A patch made of a helix, a short loop and an exposed strand poses a mixed chemical problem. A binder has to cover greasy side chains while also satisfying polar groups that would otherwise bond to water. Here the patch belongs to a pyridoxamine 5'-phosphate oxidase family protein from Bacillaceae, and the binder is a nanobody.

The target sequence: MILDHTVVNFLQRTEPLFIHLAVSNVDRHPISVRGFGVKIDDGIDCLNIYILKAQTEKVLSYLSSGNGVVACLFTDGFSNESYQIKGKFINYKASTREDLEILTGYRKSSLILFPKMYAKFPLSTAICDVISYKAEEIFVQTPGPYAGSKYQKGDAINDS

The starting nanobody: EVQLVESGGGLVKPGGSLRLSCAASGFTIGDYDMAWFRQAPGKEREFVSAIIGLNFAFYADSVKGRFTISRDNAKNSLYLQMNSLRAEDTAVYYCARRSKYESLFSPSTYAYWGQGTLVTVSS

Co-folded model of the target and the binder:
């Protein structure tokens, strides 16, 4: 498992959680888009990222023409604790009713910090799609001396 | 009601080409994510290619650059153009329609399958 309990807990309990999703095309030219929620599928290292439907076609175009690599940066909106999680694209779908709770929660927490923006921008299942990828690598991106280093699991791996 | 019928398989020499067809009935093919899978003797069914959304195509690494997935809404059909065929491409090829929102590359995301068409690549 790439996603250990520390990273899973960070992704599930951080409010607000800033999410940026990046992909690249055949020429290795990148794009990035904002994410508006994340859902983790238990036990399979799958990250489900909510993006604007208006941007989905371009993201899929880059993924289909490129090498299928997805990189997401996740940042705690208060502490700046940050992780980059890289992996491979595995799924696309439209948002459905079961996704409404995640989108509503994300908007609610984001309104605290950005009331002017989110007052005009209702997040709903009608305007979001889901991009899913399997996590392969995690990097610490919290500003400080360890920024950019590969994430290290605790001493549990060294038990013998 | 939902039916998928593959055709176009056959015997071909290495380096040759084949075009597989999948005729869909009981639904409009452009409304669904569609895929090709293949199964060699003694092996599990493996992902070959999928077409999703407004015609975004995805391919297994082993076939990328050699195979092209497409669909024709007027004929309600899915196609797989297979070029530069190799012996390891020998398999029964299946057309599939997506029904679940699991991995695009997993057979479990597809509930509707054709009967398959045999492709044999042999000198």
């Amino acid at each position: 498992m790439i996603l250990d309990h520390t990273v899973v807990n960070f992704l599930q309990r951080t409010e607000p959680l800033f999410i940026h999703l990046a992909v690249s095309n055949v020429d290795r030219h990148p794009i990035s888009v904002r994410g508006f929620g994340v859902k983790i599928d238990d036990g399979i290292d799958c990250l489900n990222i909510y993006i604007l439907k208006a941007q989905t076609e371009k993201v899929l175009s880059y993924l289909s023409s490129g090498n299928g690599v997805v990189a997401c940066l996740f940042t705690d909106g208060f502490s700046n604790e940050s992780y980059q999680i890289k992996g491979k694209f595995i799924n696309y779908k439209a948002s459905t009713r079961e996704d409404l709770e995640i989108l509503t929660g994300y908007r609610k927490s984001s309104l605290i910090l950005f009331p002017k923006m989110y007052a005009k921008f209702p997040l709903s299942t009608a305007i979001c799609d889901v991009i899913s990828y399997k996590a392969e690598e995690i990097f610490v991106q919290t500003p400080g001396p360890y920024a950019g280093s590969k994430y290290q699991k605790g001493d549990a791996i060294n038990d013998s | 009601e939902v039916q998928l019928v593959e055709s176009g398989g056959g015997l071909v020499k290495p380096g040759g080409s084949l075009r597989l067809s999948c005729a869909a009935s009981g639904f409009t093919i452009g409304d669904y994510d569609m895929a090709w899978f293949r199964q060699a003797p003694g092996k599990e069914r493996e992902f070959v290619s999928a077409i999703i959304g407004l015609n975004f195509a995805f391919y297994a690494d082993s076939v990328k650059g050699r195979f092209t997935i497409s669909r024709d809404n007027a004929k309600n059909s899915l196609y797989l153009q297979m070029n530069s065929l190799r012996a390891e491409d020998t398999a029964v090829y299946y057309c599939a329609r997506r029904s679940k929102y699991e991995s695009l590359f997993s057979p479990s995301t597809y509930a509707y399958w054709g009967q398959g068409t045999l492709v044999t690549v042999s000198s």

Binding has not been measured, and every structure and outcome here is a computed prediction. Residues are numbered sequentially along each chain, not by an antibody scheme. Mutations are always in the nanobody, and each round is built on and compared with the running best, initially the starting design.

At the outset, the nanobody's CDR2 loop lies mainly against the target helix that runs through Glu57 to Ser64. Its CDR3 loop follows the target strand from Phe89 to Lys93.

Problem: In round 1, what does mutating Ala57 to Thr in CDR2 do?

Solution: It is predicted to be strongly deleterious. Ala57 only grazes the target's Ser64, yet with threonine the nanobody has no reliable placement. Threonine branches close to the backbone and might strain the local shape, but so slight a contact does not explain the loss.

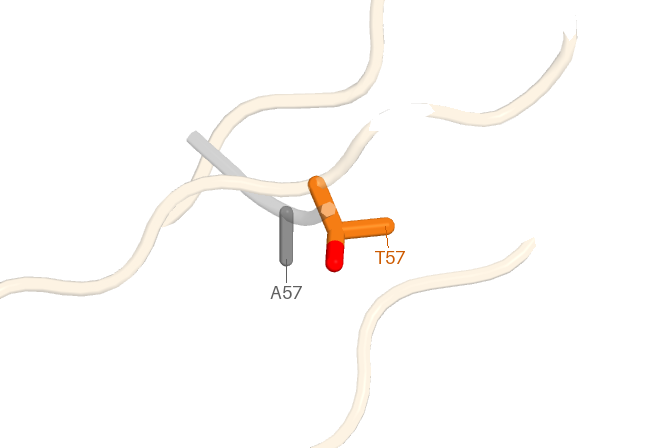
Ala57 to Thr, with the old side chain gray and the new one orange; target residues, blue elsewhere, are too distant to appear. In every panel, a dashed line is a polar contact in that particular model; the text counts only contacts that most of the models share.

Problem: How does the pair Phe56 to Trp and Ala57 to Leu fare in round 2?

Solution: The pair is predicted to be severely damaging. Phe56 rests on Glu57, Leu60 and Ser61 of the target helix, whereas the variant settles into no convincing complex. The larger tryptophan ring may fit poorly, though its effect cannot be separated from the leucine's.

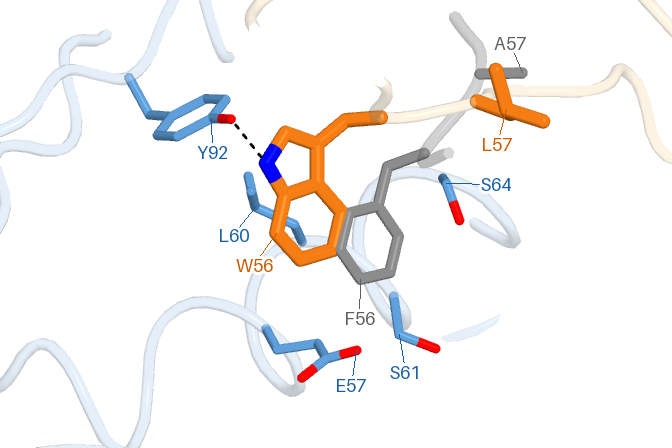
Phe56 to Trp and Ala57 to Leu, beside target Glu57, Leu60, Ser61, Ser64 and Tyr92.

Problem: Round 3 adds a hydroxyl to CDR2 by mutating Phe58 to Tyr. What follows?

Solution: This is predicted to be highly deleterious. Phe58 sits against the target's Leu63, Ser64 and Phe89, bridging helix and strand, and tyrosine leaves the binding mode uncertain. A likely reason is that this largely nonpolar spot offers a hydroxyl neither room nor a partner.

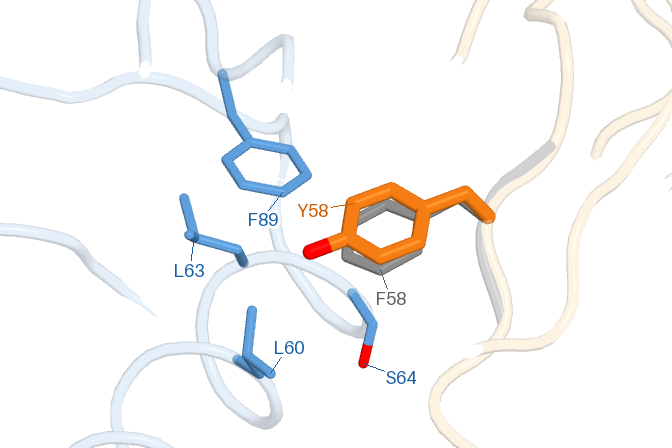
Phe58 to Tyr, overlaid on the earlier pose among target Leu60, Leu63, Ser64 and Phe89.

Problem: What happens in round 4, when CDR3 receives Glu102 to Ser and Phe105 to Met?

Solution: The combination is predicted to be very damaging, with no dependable complex. Glu102 bonds to target Asn91 through its backbone, which serine could also do. Phe105 covers target Phe89 and Ile90, so swapping its flat ring for a flexible chain is the likelier cause, although neither mutation is isolated.

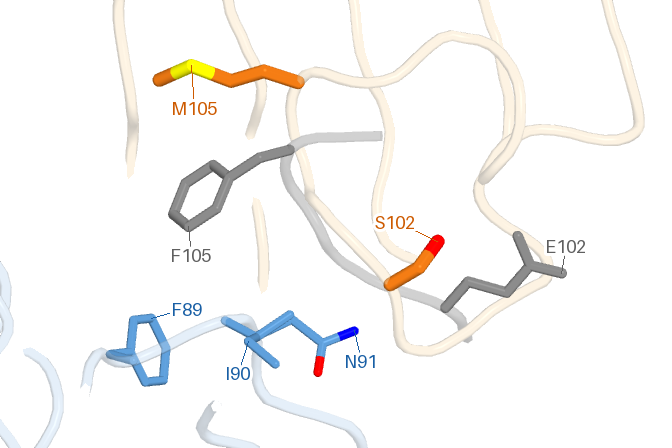
Phe105 to Met and Glu102 to Ser, near target Phe89, Ile90 and Asn91.

Problem: What is the effect of Arg98 to Tyr, in CDR3, in round 5?

Solution: The mutation is predicted to be strongly deleterious. Arg98 hydrogen bonds to the target's Asn91 and to the backbone of its Tyr92, while the variant cannot be placed with confidence. A rigid phenol probably cannot reproduce arginine's reach and its fan of hydrogen bond donors.

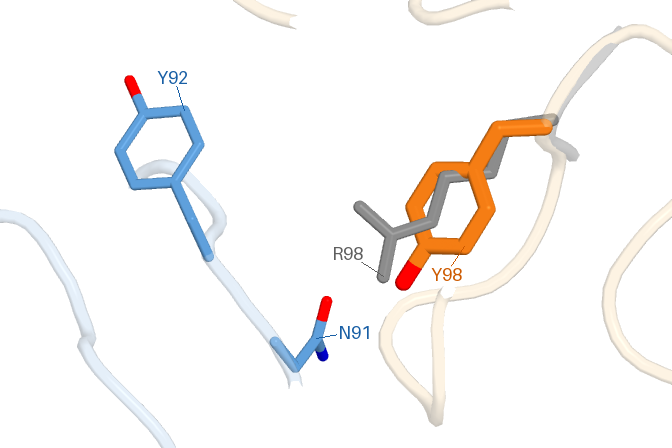
Arg98 to Tyr, superimposed on the earlier pose with target Asn91 and Tyr92.

Problem: Round 6 mutates Tyr101 to Leu, also in CDR3. How does it compare?

Solution: Leucine is predicted to be severely damaging. Tyr101 leans on target Lys93 and bonds through its backbone to target Asn91, and no clear arrangement survives the swap. A purely greasy side chain may be a poor neighbor for these polar residues.

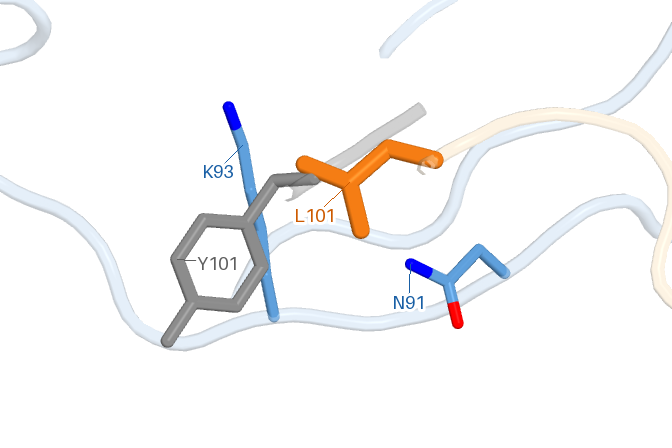
Tyr101 to Leu, next to target Asn91 and Lys93.

Problem: What if round 7 combines Phe58 to Tyr with Tyr101 to Phe?

Solution: Together they are predicted to be highly deleterious. The original rings touch target Leu63, Ser64 and Phe89 on one side and Lys93 on the other, but the variant finds no trustworthy fit. Tyr58 is damaging enough alone, so this says little about Phe101.

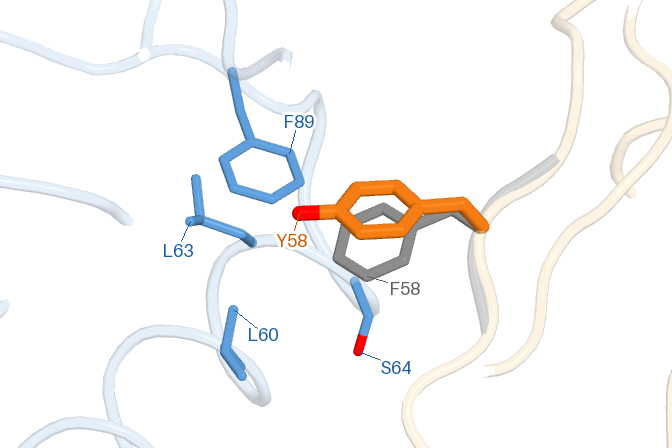
Phe58 to Tyr, laid over the earlier pose with target Leu60, Leu63, Ser64 and Phe89.

Problem: In round 8, what comes of mutating Tyr101 to Ser?

Solution: Serine is predicted to be strongly beneficial, and this variant becomes the running best. It keeps both the backbone bond to target Asn91 and the contact with Lys93. New hydrogen bonds appear elsewhere, from the backbone of nanobody Ala57 to target Ser64 and from nanobody Ser103 to the backbone of target Ile90. A small polar residue may let both loops seat more closely than a ring or a leucine allows.

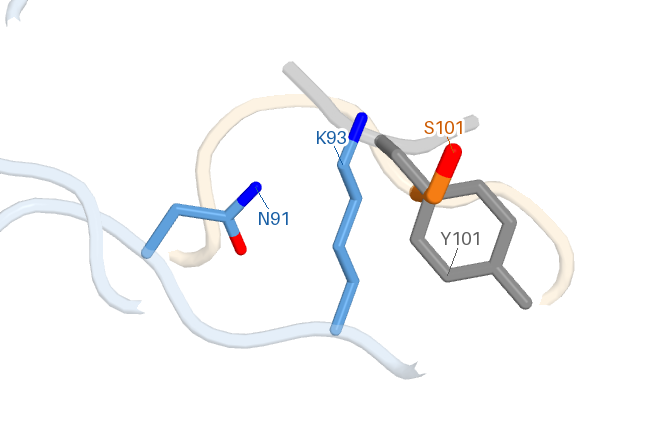
Tyr101 to Ser, beside target Asn91 and Lys93.

Problem: With Ser101 carried forward, how do Arg98 to Leu and Phe105 to Val perform in round 9?

Solution: They are predicted to be very damaging, and the complex loses definition. Leucine's side chain cannot make arginine's bonds to target Asn91 and Tyr92, and valine offers less surface to target Phe89 and Ile90. Either loss could be responsible.

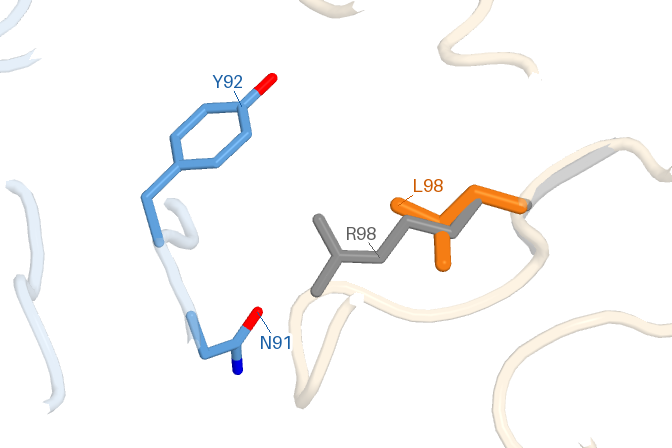
Arg98 to Leu, overlaid on the earlier pose near target Asn91 and Tyr92.

Problem: What does Phe58 to His bring in round 10?

Solution: Histidine is predicted to be strongly deleterious. The packing against target Leu63, Ser64 and Phe89 gives way to an unresolved interface. Tyrosine and histidine are both more polar than phenylalanine, which suggests that this spot needs hydrophobicity and that being aromatic is not enough.

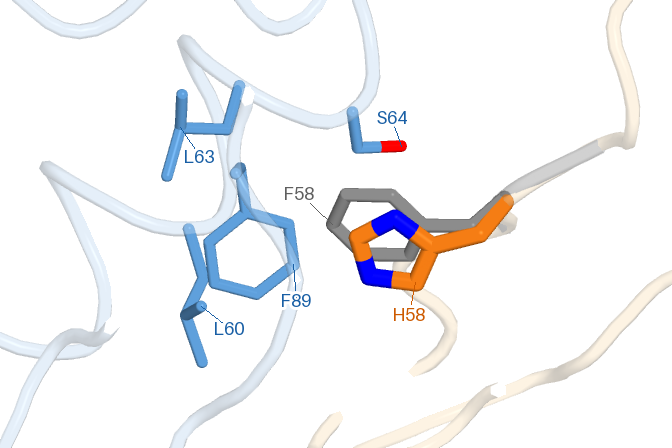
Phe58 to His, superimposed on the earlier pose among target Leu60, Leu63, Ser64 and Phe89.

Problem: Round 11 pairs Ala57 to Tyr with Leu104 to Arg, in CDR3. What is the result?

Solution: The pairing is predicted to be severely damaging. Both original residues bond through their backbones, Ala57 to target Ser64 and Leu104 to target Ile90 and Asn91, and the variant has no credible docking. Bulkier side chains might push those backbones out of line, but the blame cannot be divided.

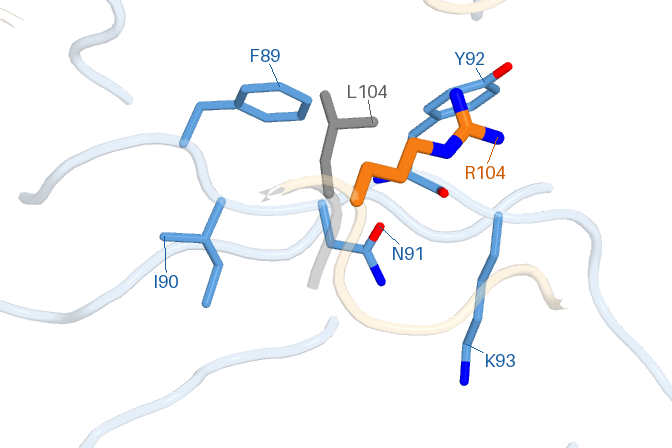
Leu104 to Arg, laid over the earlier pose along target Phe89 through Lys93.

Problem: How does Leu104 to Arg fare alongside Phe56 to Val in round 12?

Solution: This variant is predicted to be highly deleterious, with no settled position on the target. Valine removes the ring that covers target Glu57, Leu60 and Ser61, while arginine puts a charge beside the backbone pairing with target Ile90. Arg104 is never tested alone, so it remains only a suspect.

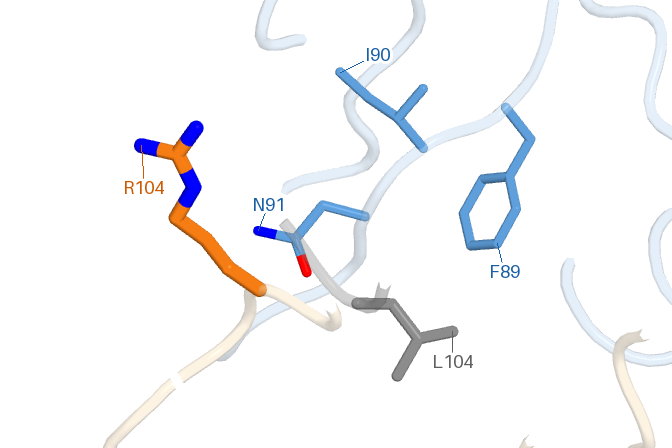
Leu104 to Arg, overlaid on the earlier pose with target Phe89, Ile90 and Asn91.

Problem: What happens when round 13 mutates Ile52 to Gln in CDR2?

Solution: Glutamine is predicted to be very damaging. In the starting design Ile52 nestles against target Leu60 and Tyr92, and with an amide there the binding mode becomes doubtful. Burying a polar group against these side chains probably costs water bonds that are not repaid.

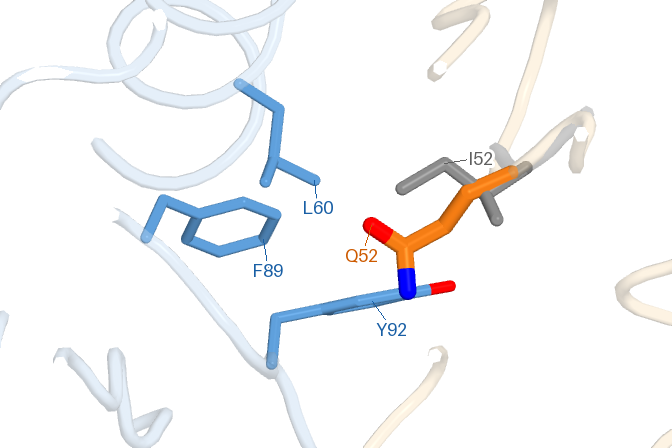
Ile52 to Gln, superimposed on the earlier pose near target Leu60, Phe89 and Tyr92.

Problem: Round 14 enlarges two CDR2 residues, Gly53 to Tyr and Ala57 to Lys. What follows?

Solution: The pair is predicted to be advantageous and joins Ser101 in the running best. Gly53 hardly reaches target Tyr92, whereas Tyr53 lies against both Leu60 and Tyr92. Lys57 keeps the backbone bond to target Ser64, which nanobody Phe56 now also touches, while nanobody Arg98 loses its bond to the target Tyr92 backbone. The added ring is a plausible source of the gain, but lysine may contribute too.

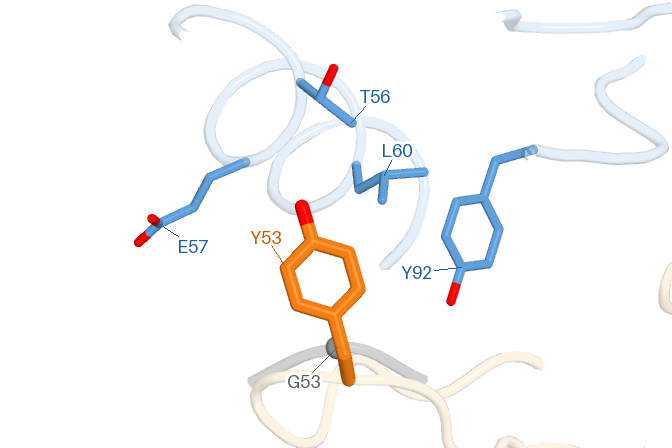
Gly53 to Tyr, with target Thr56, Glu57, Leu60 and Tyr92.

Problem: In round 15, what do Lys57 to Arg and Leu104 to Ser do?

Solution: They are predicted to be strongly deleterious. The backbone bonds to target Ser64 and Ile90 could in principle survive, yet no reliable complex forms. Every variant that replaces Leu104 fares badly, hinting that its side chain supports the loop, though each carries a second mutation.

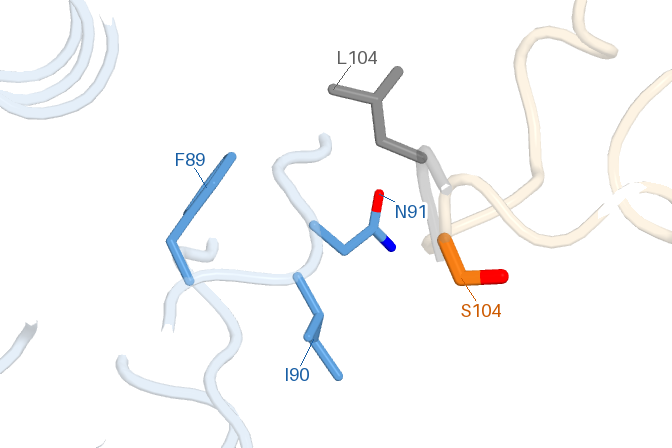
Leu104 to Ser, laid over the earlier pose beside target Phe89, Ile90 and Asn91.

Problem: What about Lys57 to Leu together with Glu102 to Leu, in round 16?

Solution: The double mutation is predicted to be deleterious, though less drastically. Both backbone bonds persist, from position 57 to target Ser64 and from position 102 to target Asn91, so the contacts do not explain the decline. Perhaps these side chains face water, where charges are more at home than leucines.

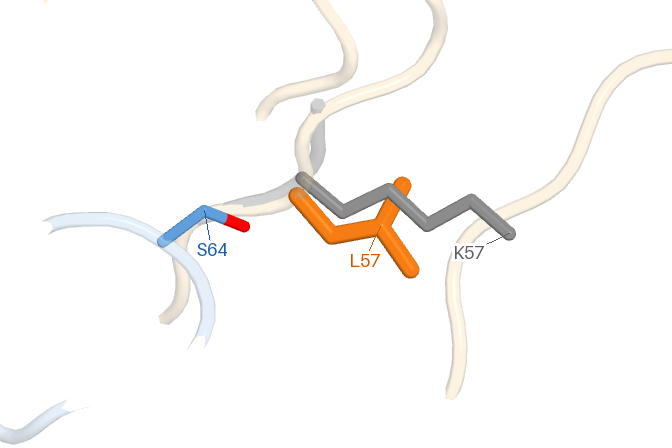
Lys57 to Leu, next to target Ser64.

Problem: Round 17 mutates Asn55 to Gly in CDR2 and Ser103 to Asn in CDR3. How does it compare?

Solution: The combination is predicted to be beneficial, and both mutations enter the running best. Position 55 has no lasting target contact before or after. Asn103 only brushes target Ile90 and Asn91, giving up serine's bond to the Ile90 backbone, and nanobody Leu54 loses its contact with target Glu57. The contacts do not account for the gain. Glycine might ease a turn in CDR2, but that is conjecture.

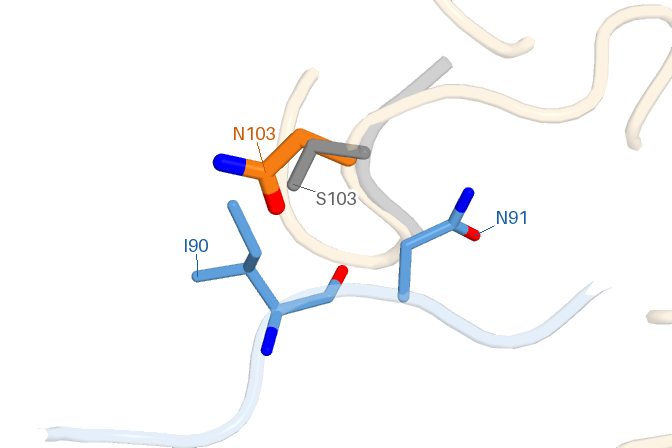
Ser103 to Asn, near target Ile90 and Asn91.

Problem: What is the effect of Ile52 to Leu and Arg98 to Leu in round 18?

Solution: This pair is predicted to be severely damaging, so the running best stands. Leu52 touches target Leu60 as well as Tyr92, where Ile52 by now touches only Tyr92. However, Leu98 drops arginine's bond to target Asn91, and Asp33 in the nanobody's CDR1 loses its hydrogen bond and packing with target Tyr92. The lost polar contacts probably outweigh the extra packing, in line with the other replacements of Arg98.

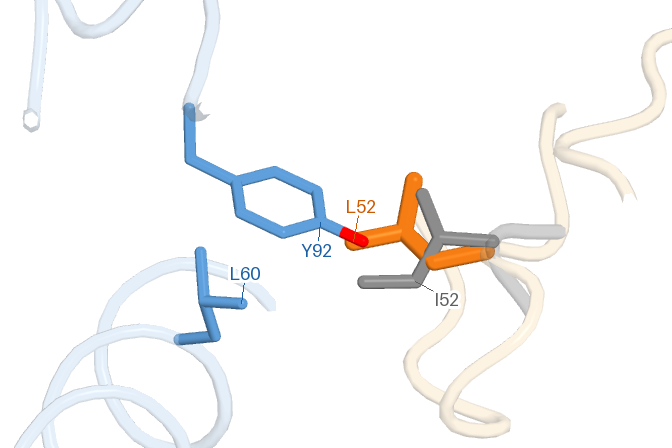
Ile52 to Leu, beside target Leu60 and Tyr92.

The best design overall comes from round 17 and carries Gly53 to Tyr, Asn55 to Gly, Ala57 to Lys, Tyr101 to Ser and Ser103 to Asn. It is predicted to be far better than the start, with a confidently modelled interface.

Its sequence: EVQLVESGGGLVKPGGSLRLSCAASGFTIGDYDMAWFRQAPGKEREFVSAIIYLGFKFYADSVKGRFTISRDNAKNSLYLQMNSLRAEDTAVYYCARRSKSENLFSPSTYAYWGQGTLVTVSS

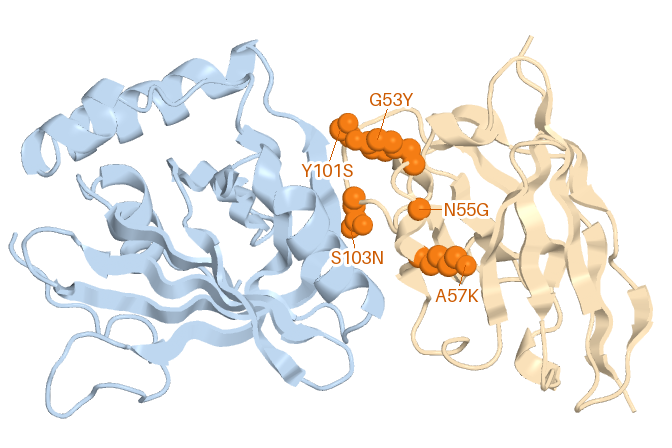
The whole final complex, with the target pale blue, the nanobody pale orange and side chains that differ from the start as orange spheres.

On the target helix and the neighboring strand side chains, the predictions favor hydrophobic cover. Nanobody Phe56 lies across target Glu57, Leu60, Ser61 and Ser64, Phe58 bridges target Leu63 and Phe89, and Phe105 covers target Phe89 and Ile90. Around target Tyr92, they favor the nanobody's aliphatic Ile52 and aromatic Tyr53, with Asp33 supplying a hydrogen bond.

Along the strand, the predictions favor hydrogen bonding. Target Asn91 takes a long donor, nanobody Arg98, together with the backbones of Ser101 and Glu102, while the Leu104 backbone pairs with that of target Ile90. A small polar side chain at position 101 is the clearest single gain. Elsewhere, the backbone of nanobody Lys57 bonds to target Ser64, and framework Lys64 reaches the backbone of target Gly66. Tyr53 with Lys57, and Gly55 with Asn103, are supported only as pairs.

The predictions argue against more polar residues at nanobody positions 52 and 58, threonine at 57, leucine at 101 and replacing Arg98. On the less direct evidence of paired mutations, they also favor keeping Phe56, Glu102, Leu104 and Phe105 as they are.